Sequence variants of an antibody Fv designed against a flavin reductase like domain-containing protein

Target, the flavin reductase like domain-containing protein from Rhodocyclales: MLSQTDFIGCSSLYECEVEAIAEHEHVPMSVAVVIGENLLTTQDGVLCLHKMVIEDIEHAIESHDHDKALRFAETYKFVSERHPLKPGSQSRH

Starting Fv, with heavy and light chains each numbered sequentially: VH: QVQLVQSGAEVKKPGSSVKVSCKASGDLLSVPGISWVRQAPGQGLEWMGGILPILDIINYAPKFQDTVTITADKSTNTVYMEMRSLRSEDTAVYYCASHRLRRRGSGRSDPWGQGTLVTVSS VL: QSALTQPASVSGSPGQSITISCTGTSSDFDDRSTISWYQQHPGKAPKLMIFDDSKRPSGVSNRFSGSKSGNTASLTISGLQVEDEADYYCSSLNIFEFIQVFGGGTKLTVL

A model of the two together, with the target as the first chain:
Amino acid sequence: MLSQTDFIGCSSLYECEVEAIAEHEHVPMSVAVVIGENLLTTQDGVLCLHKMVIEDIEHAIESHDHDKALRFAETYKFVSERHPLKPGSQSRH
Amino acid sequence: QVQLVQSGAEVKKPGSSVKVSCKASGDLLSVPGISWVRQAPGQGLEWMGGILPILDIINYAPKFQDTVTITADKSTNTVYMEMRSLRSEDTAVYYCASHRLRRRGSGRSDPWGQGTLVTVSS
Amino acid sequence: QSALTQPASVSGSPGQSITISCTGTSSDFDDRSTISWYQQHPGKAPKLMIFDDSKRPSGVSNRFSGSKSGNTASLTISGLQVEDEADYYCSSLNIFEFIQVFGGGTKLTVL
């Protein structure tokens, strides 16, 4: 069982994903839901979600918060399964 | 800061195997990624493969996929690289190197191990 | 497989600035990959000079700067010093698959 409340119905976000966004952006969960729903509308947004969770893992590691790092690592495995990355695009610079 | 200490130099015969260790001075989970990189005498750096222990991700360069195995022992904070079917052209210094994937607001260095010389000769 | 392309050597005089280029494929420089630069003195392990395209680790002089445009990355060293004489390698790392590739290396000579 996932340790987070499922967003039943039309939502494609789980609570663990919203927590990762909220942590990354330093915003309340209600704001993080809106950010997450917007991110999932594009491939660039999905890539951004992946980056946010990875950065949360790295920040937790740097802060010596082992439990948080493992929790976000599990969140990333979940994100990768639910919102897989498509093959990368070329740099736009 | 985490340091990486590698096992000592080895002399091997062609056709044998070698297993090089890379021990982290702190918790292995405090190092997001570990690469194995070799350097033959007078040559450049060649990526062999790498591991992300916290995510259980392991990947290899295509050249090494059939001969190299990378493993981690989280209880001893050690990553291993085993290379099979050694040939004389596998004589090189083998490095483990730590990686940060992306960093928010910190510029700490990513240390390398001291290197392990593996000599393959008859 | 394919190494990133770097010039075999570059040279400069003390006090000058030099730039080392690093060119690869679109997949080496896409939005999933980051570019790093390493300095290696003879007989020593490589040292990270630039990560995440343009960021410096602590302890690395601000004389070293990195940039990326298209499929080319650049390491610029300003105010050259004799101790800067070394081999320099670029690398590309796919941060999601953890797959890396190195450039062929550039020997910097300070004359």

All structures, and the effect of every substitution on binding, were predicted computationally rather than measured.

1. Heavy Asp27 to Ser was combined with light Ser26 to Asp. Asp27 had hydrogen-bonded to target His66, and Ser26 had grazed target Gln90. Predicted binding was essentially unchanged, and the starting design was retained. The new serine only brushed target His66, and the aspartate target Arg92, suggesting that the lost hydrogen bond contributed little.

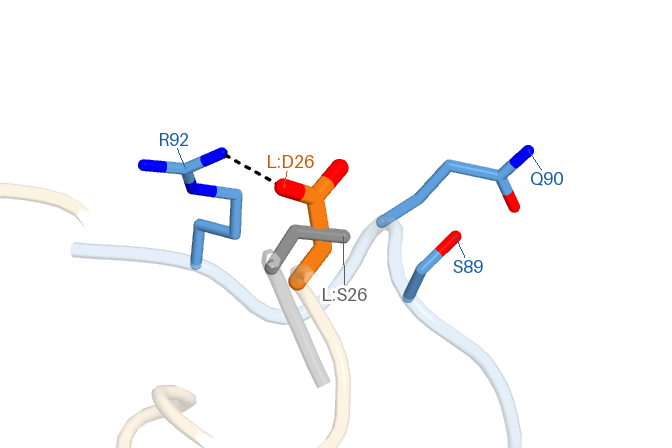
Light Ser26 to Asp near target Ser89, Gln90 and Arg92, with the old side chain gray, the new one orange and target residues blue. In every panel, a dashed line is a polar contact in that particular model; only those that persist from model to model count as bonds in the text.

2. Heavy Arg108 to Gln and light Asp30 to Ser replaced residues in marginal contact with target Glu62 and Gln90, respectively. The pair was predicted to boost binding and was carried forward. Gln108 made no stable contact, Ser30 lightly touched target Ser89, Gln90 and Ser91, and heavy Leu29 settled against target Leu70. A small neutral residue may suit this target loop, although neither substitution was tested alone.

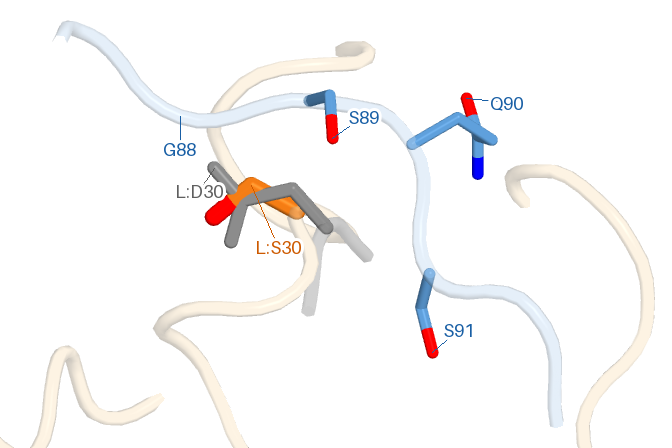
Light Asp30 to Ser beside target Gly88, Ser89, Gln90 and Ser91.

3. Heavy Asp27 to Lys accompanied light Arg32 to Pro. Asp27 had rested against target His66, while Arg32 had contacted target Leu47, Leu85 and Gly88 and hydrogen-bonded to the Lys86 backbone. This variant was expected to be a weaker binder than the best design so far and was dropped. The Fv shifted, leaving Lys27 and Pro32 with only glancing contacts. Proline has neither arginine's reach nor its hydrogen-bond donors, which may have loosened the hold on the target loop.

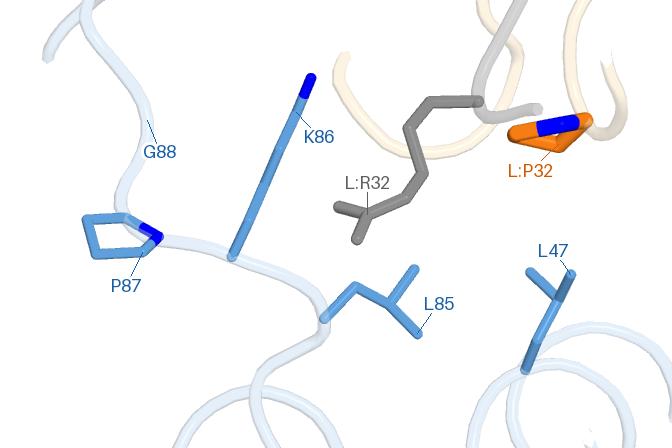
Light Arg32 to Pro with target Leu47 and the loop from Leu85 through Gly88.

4. Heavy Arg103 to Ser was paired with light Ser33 to Asn. Arg103 had only skimmed target Glu58 and Glu62, and Ser33 had no persistent contact. A stronger binder was predicted, and this became the best design so far. Ser103 hydrogen-bonded to target Glu62, heavy Asp27 regained its hydrogen bond to target His66, and Asn33 stayed out of contact. A short, well-placed hydroxyl may serve better here than a long, loosely engaged cation.

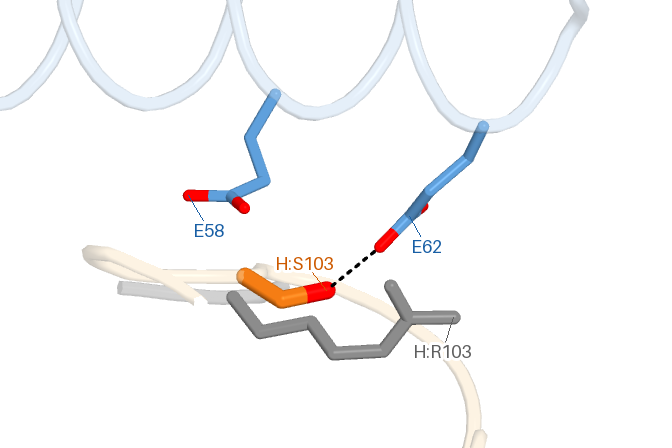
Heavy Arg103 to Ser beside target Glu58 and Glu62.

5. Heavy Arg100 to Lys came with light Phe96 to Asp. Arg100 had grazed target Glu58, whereas Phe96 had nestled among target Leu47, His50, Ile54 and Leu85. The substitutions were predicted to diminish binding greatly and were discarded. The complex could not be modelled reliably, so the new contacts were unknown. Placing a carboxylate in a largely hydrophobic patch was a plausible cause.

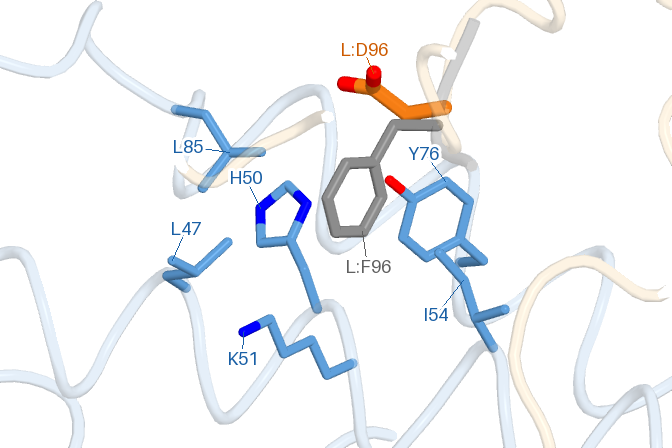
Light Phe96 to Asp among target Leu47, His50, Ile54 and Leu85.

6. Light Asp31 to Leu was made with light Ile95 to Val. Asp31 had touched target Leu47 and formed hydrogen bonds with Lys51 and Ser89, partly through its backbone; Ile95 had brushed target Ile54. The variant was expected to be a much weaker binder and was not kept. Leu31 retained only the Leu47 contact, and Val95 had no stable partner. Loss of the hydrogen bonds around light position 31 probably contributed.

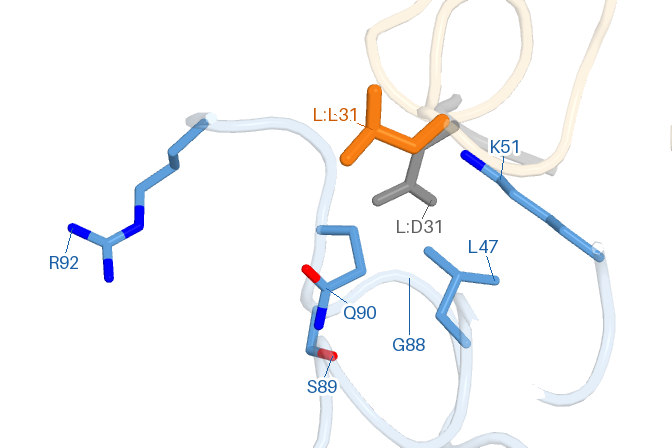
Light Asp31 to Leu near target Leu47, Lys51 and Ser89.

7. Heavy Leu55 to Gly and light Phe96 to Leu altered two hydrophobic sites. Leu55 had lain against target Ala73, Tyr76 and Lys77, and Phe96 against target Leu47, His50, Ile54 and Leu85. Predicted binding diminished sharply, and neither substitution was retained. Gly55 made only a backbone hydrogen bond to target Lys77, whose salt bridge with heavy Asp56 disappeared. Leu96 lost target Leu47 and Ile54. New contacts, including those of heavy Ile57, apparently could not compensate for the smaller side chains.

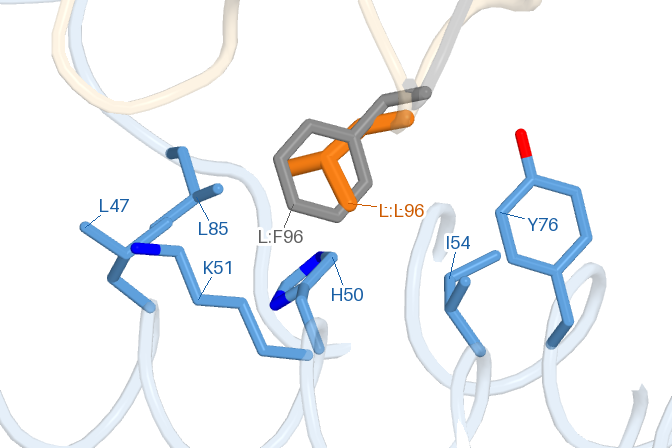
Light Phe96 to Leu with target Leu47, His50, Ile54, Tyr76 and Leu85.

8. Heavy Arg100 to Lys, at the edge of target Glu58, returned with light Phe96 to His in the patch around target Leu47. The pair was predicted to diminish binding and was set aside. Lys100 pressed against Glu58; His96 hydrogen-bonded to target Tyr76 but lost Leu47. Variant 5 differed only at light position 96, so histidine was better tolerated than aspartate, perhaps because its ring preserved much of the packing.

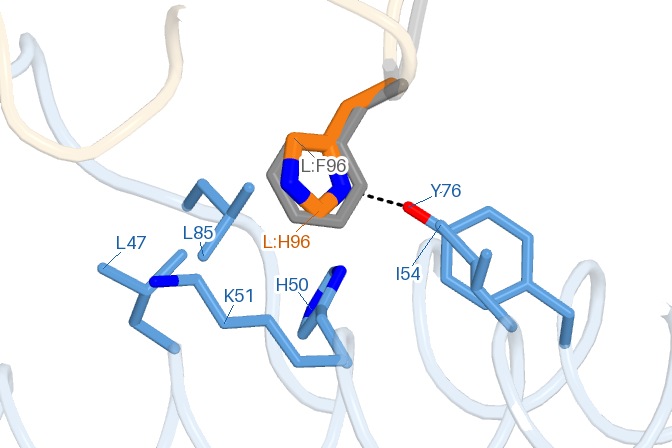
Light Phe96 to His with target Leu47, His50, Ile54, Tyr76 and Leu85.

9. The heavy chain received Ser30 to Asp, Pro53 to Leu and Ser106 to Lys. Of the old residues, only Ser30 had engaged the target, by a hydrogen bond to His66. Binding was predicted to stay about level, so the best design so far stood. Asp30 bonded to target His64 and His66, while Leu53 and Lys106 remained unengaged. Hydrogen bonds lost by heavy Asp27 and Arg102 may have offset the gain.

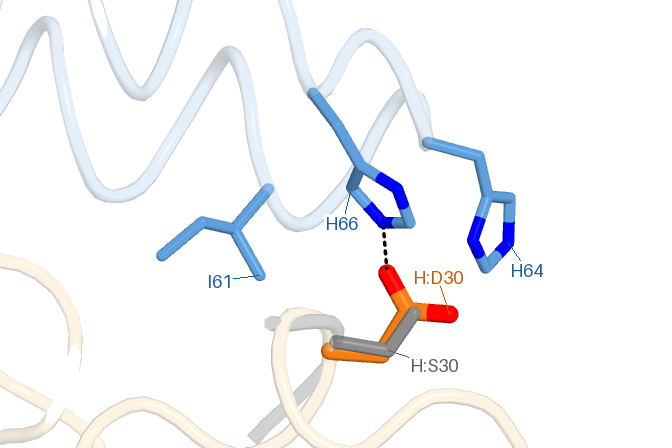
Heavy Ser30 to Asp near target Ile61, His64 and His66.

10. Heavy Ser30 to Asp and Pro53 to Leu were next joined by heavy Ile58 to Leu. Again only Ser30 had a target partner, His66. No appreciable change in binding was predicted, and the variant was not adopted. Asp30 hydrogen-bonded to target His64 and His66, and neither leucine made lasting contact. The contacts did not explain why the added bond brought no benefit.

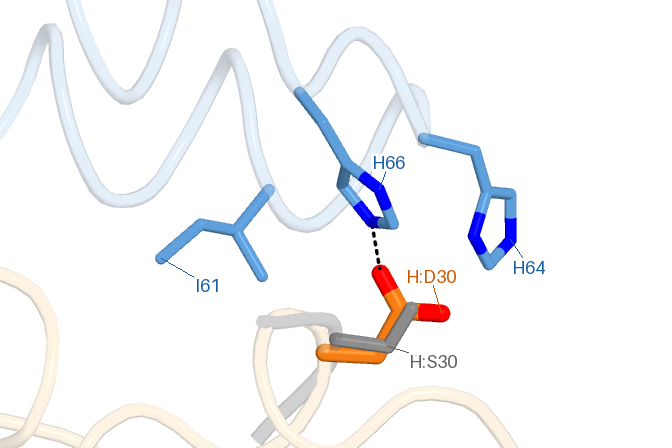
Heavy Ser30 to Asp alongside target Ile61, His64 and His66.

11. This variant combined heavy Leu55 to Thr, light Ser26 to Asp and light Arg32 to Thr. Leu55 had contacted target Ala73, Tyr76 and Lys77, Ser26 had grazed target Gln90, and Arg32 had held target Leu85 and the Lys86 backbone. It was expected to be a far weaker binder and was discarded. Thr55 kept only Ala73, Asp26 had no stable contact, and Thr32 merely brushed target Leu47. Heavy Asp56 also lost its salt bridge, suggesting that both chains had loosened their grip.

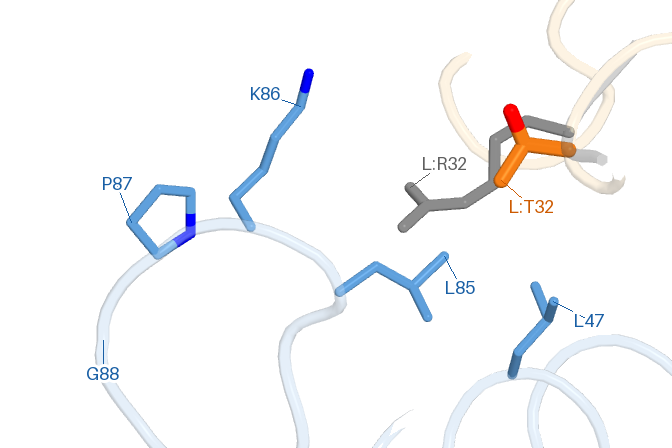
Light Arg32 to Thr near target Leu47, Leu85 and Lys86.

12. Heavy Arg104 to Tyr accompanied light Phe29 to Asn. Arg104 had lain against target His24 and Glu55 and hydrogen-bonded to the His24 backbone; Phe29 had lightly touched target Ser91. The pair was predicted to diminish binding markedly and was dropped. Tyr104 still bonded to His24 and contacted target Glu55 and His59, but Asn29 was disengaged and light Asp31 lost target Leu47. Either the loss of positive charge near Glu55 or a disturbed light-chain loop could have been responsible.

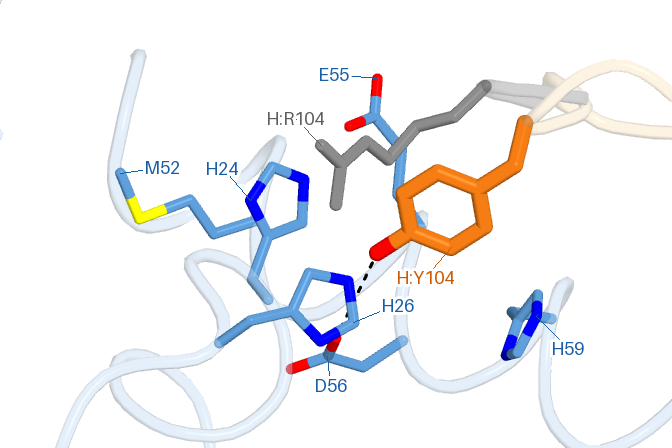
Heavy Arg104 to Tyr with target His24, Glu55, Asp56 and His59.

13. Heavy Leu55 to Phe was paired with heavy Gln108 to Lys. Leu55 had sat against target Ala73, Tyr76 and Lys77, while Gln108 had no stable partner. A much weaker binder was expected, and both substitutions were rejected. Phe55 exchanged Lys77 for target Ile57, heavy Asp56 lost its salt bridge, and Lys108 stayed out of contact. The bulkier ring may have changed how its loop sat on the target helix.

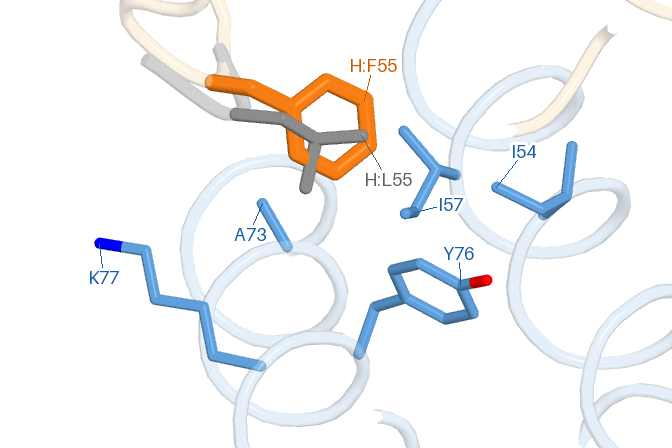
Heavy Leu55 to Phe among target Ile57, Ala73, Tyr76 and Lys77.

14. Heavy Arg100 to Gln and light Ser26 to Asp replaced residues that had skimmed target Glu58 and Gln90, respectively. They were predicted to diminish binding and were not kept. Gln100 grazed target Glu58 and Glu62, and Asp26 sat more closely against Gln90. These contacts did not explain the decline, though removing a positive charge near the glutamates may have mattered.

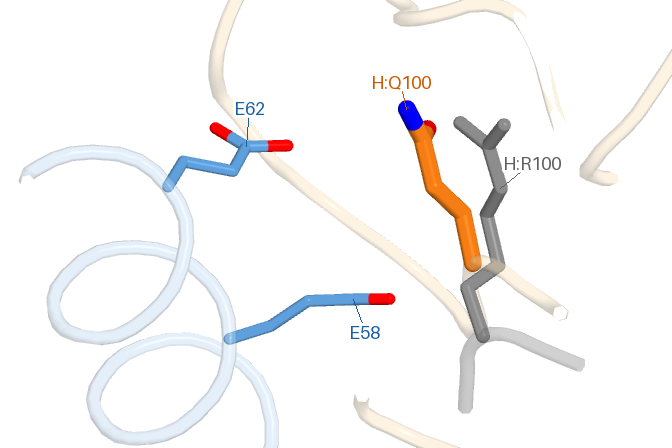
Heavy Arg100 to Gln beside target Glu58 and Glu62.

15. Heavy Leu29 to Ala came with light Ser30 to Arg. Leu29 had rested on target Leu70, and Ser30 had brushed target Ser89 and Ser91. Predicted binding fell far below that of the best design so far, which was retained. Ala29 only grazed target Ile61 and His66, and Arg30 target Gly88. The lost hydrophobic contact, a bulky residue beside the target loop, or both could account for this.

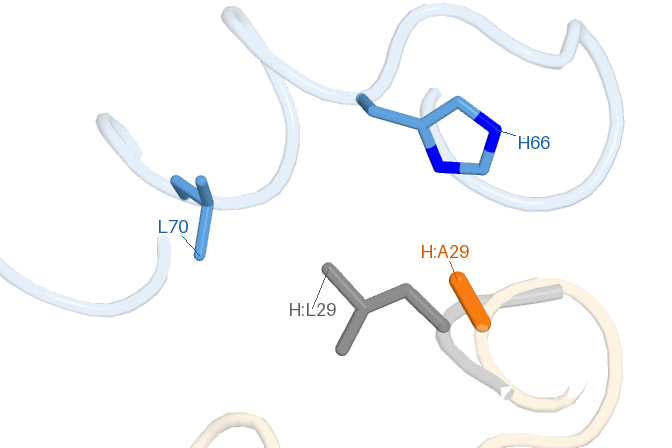
Heavy Leu29 to Ala near target His66 and Leu70.

16. The heavy chain received Ser30 to Asp, Ile58 to Leu and Asp110 to Ala. Ser30 had hydrogen-bonded to target His66, and the others had no persistent contact. The combination was predicted to boost binding and became the best design so far. Asp30 kept the bond, Leu58 and Ala110 remained unengaged, and heavy Arg100 formed a salt bridge with target Glu58. Removing Asp110 may have freed that arginine, but the closest comparison, variant 10, also differed at heavy position 53.

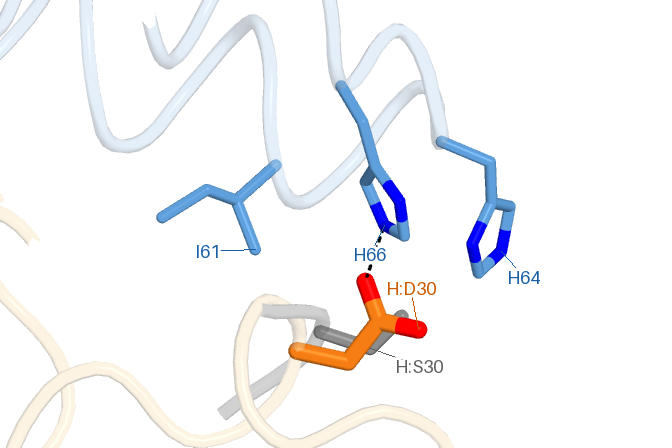
Heavy Ser30 to Asp with target Ile61, His64 and His66.

17. Heavy Asp56 to Glu was combined with light Ser30 to Gly and light Phe96 to Ile. Asp56 had paired with target Lys77, Ser30 had lain against target Gly88 and Ser89, and Phe96 had contacted target Leu47, His50, Lys51, Ile54 and Leu85. The variant was expected to be a weaker binder and was dropped. Glu56 preserved the salt bridge, but Gly30 lost its contacts and Ile96 kept only Leu47 and Leu85. Reduced light-chain packing was a likely explanation.

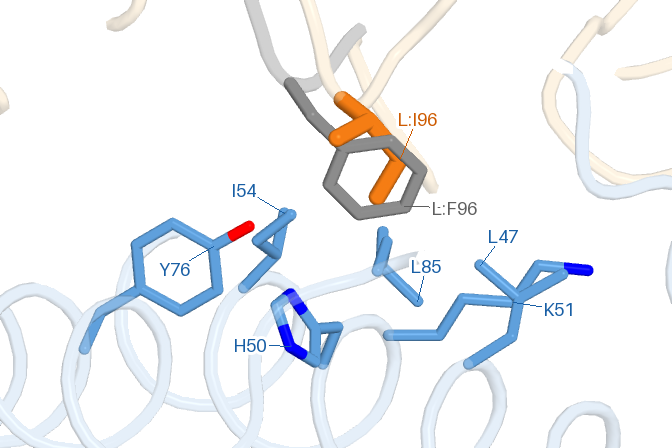
Light Phe96 to Ile among target Leu47, His50, Lys51, Ile54 and Leu85.

18. Heavy Leu55 to Phe was made with heavy Arg102 to Val. Leu55 had touched target Ala73 and Tyr76, while Arg102 had formed a salt bridge with target Glu55 despite lying against the like-charged Lys51. The pair was predicted to diminish binding greatly and was discarded. Phe55 left Ala73 for target Ile54 and Ile57, and Val102 touched Glu55 without an ion pair. Heavy Leu29 and Ile54 also lost contacts, so displaced packing may have compounded the loss of charge.

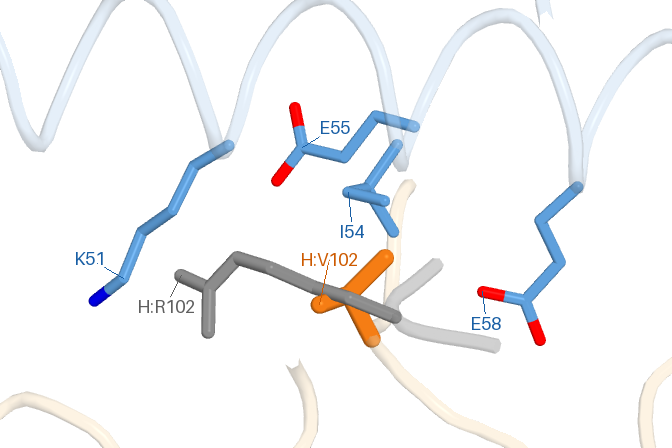
Heavy Arg102 to Val near target Lys51, Ile54, Glu55 and Glu58.

The best design overall was variant 16, expected to be a far stronger binder than the starting Fv. It carried heavy Ser30 to Asp, Ile58 to Leu, Arg103 to Ser, Arg108 to Gln and Asp110 to Ala, together with light Asp30 to Ser and Ser33 to Asn.

Final sequence: VH: QVQLVQSGAEVKKPGSSVKVSCKASGDLLDVPGISWVRQAPGQGLEWMGGILPILDILNYAPKFQDTVTITADKSTNTVYMEMRSLRSEDTAVYYCASHRLRSRGSGQSAPWGQGTLVTVSS VL: QSALTQPASVSGSPGQSITISCTGTSSDFSDRNTISWYQQHPGKAPKLMIFDDSKRPSGVSNRFSGSKSGNTASLTISGLQVEDEADYYCSSLNIFEFIQVFGGGTKLTVL

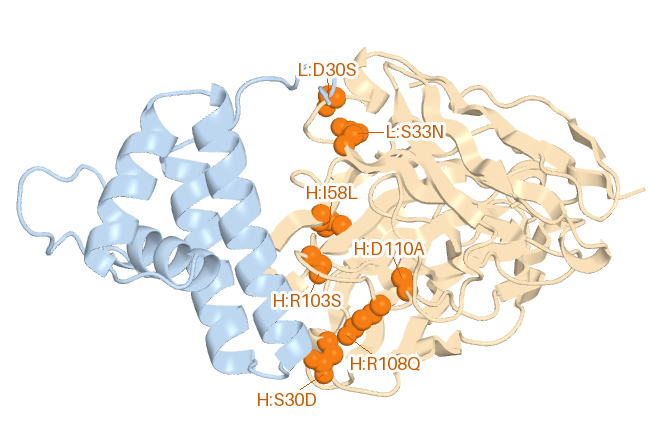
The whole final complex, with the target pale blue, the binder pale orange and side chains that differ from the start as orange spheres.

Because substitutions were made in groups, preferences at single positions remain inferences. The predictions favored well-fitted hydrophobic side chains against the target helices: phenylalanine at light 96 near target Leu47, His50 and Ile54, leucine at heavy 55 against target Ala73 and Tyr76, and leucine at heavy 29 against target Leu70. Heavy Pro32, Ile54 and Leu101 extended this surface but were never varied.

For the target's acidic stretch of Glu55, Glu58 and Glu62, the predictions favored arginines at heavy 100, 102 and 104, with a small hydrogen-bonding serine at heavy 103. An acidic residue at heavy 56 complemented target Lys77, and light Ser30, Asp31 and Arg32 suited the target loop from Leu85 through Ser89. The predictions disfavored variants that replaced the phenyl ring at light 96, particularly with an acid, made heavy 55 smaller or larger, shortened heavy 29, replaced any of those three heavy-chain arginines, or gave up the hydrogen bonds at light 31 and 32.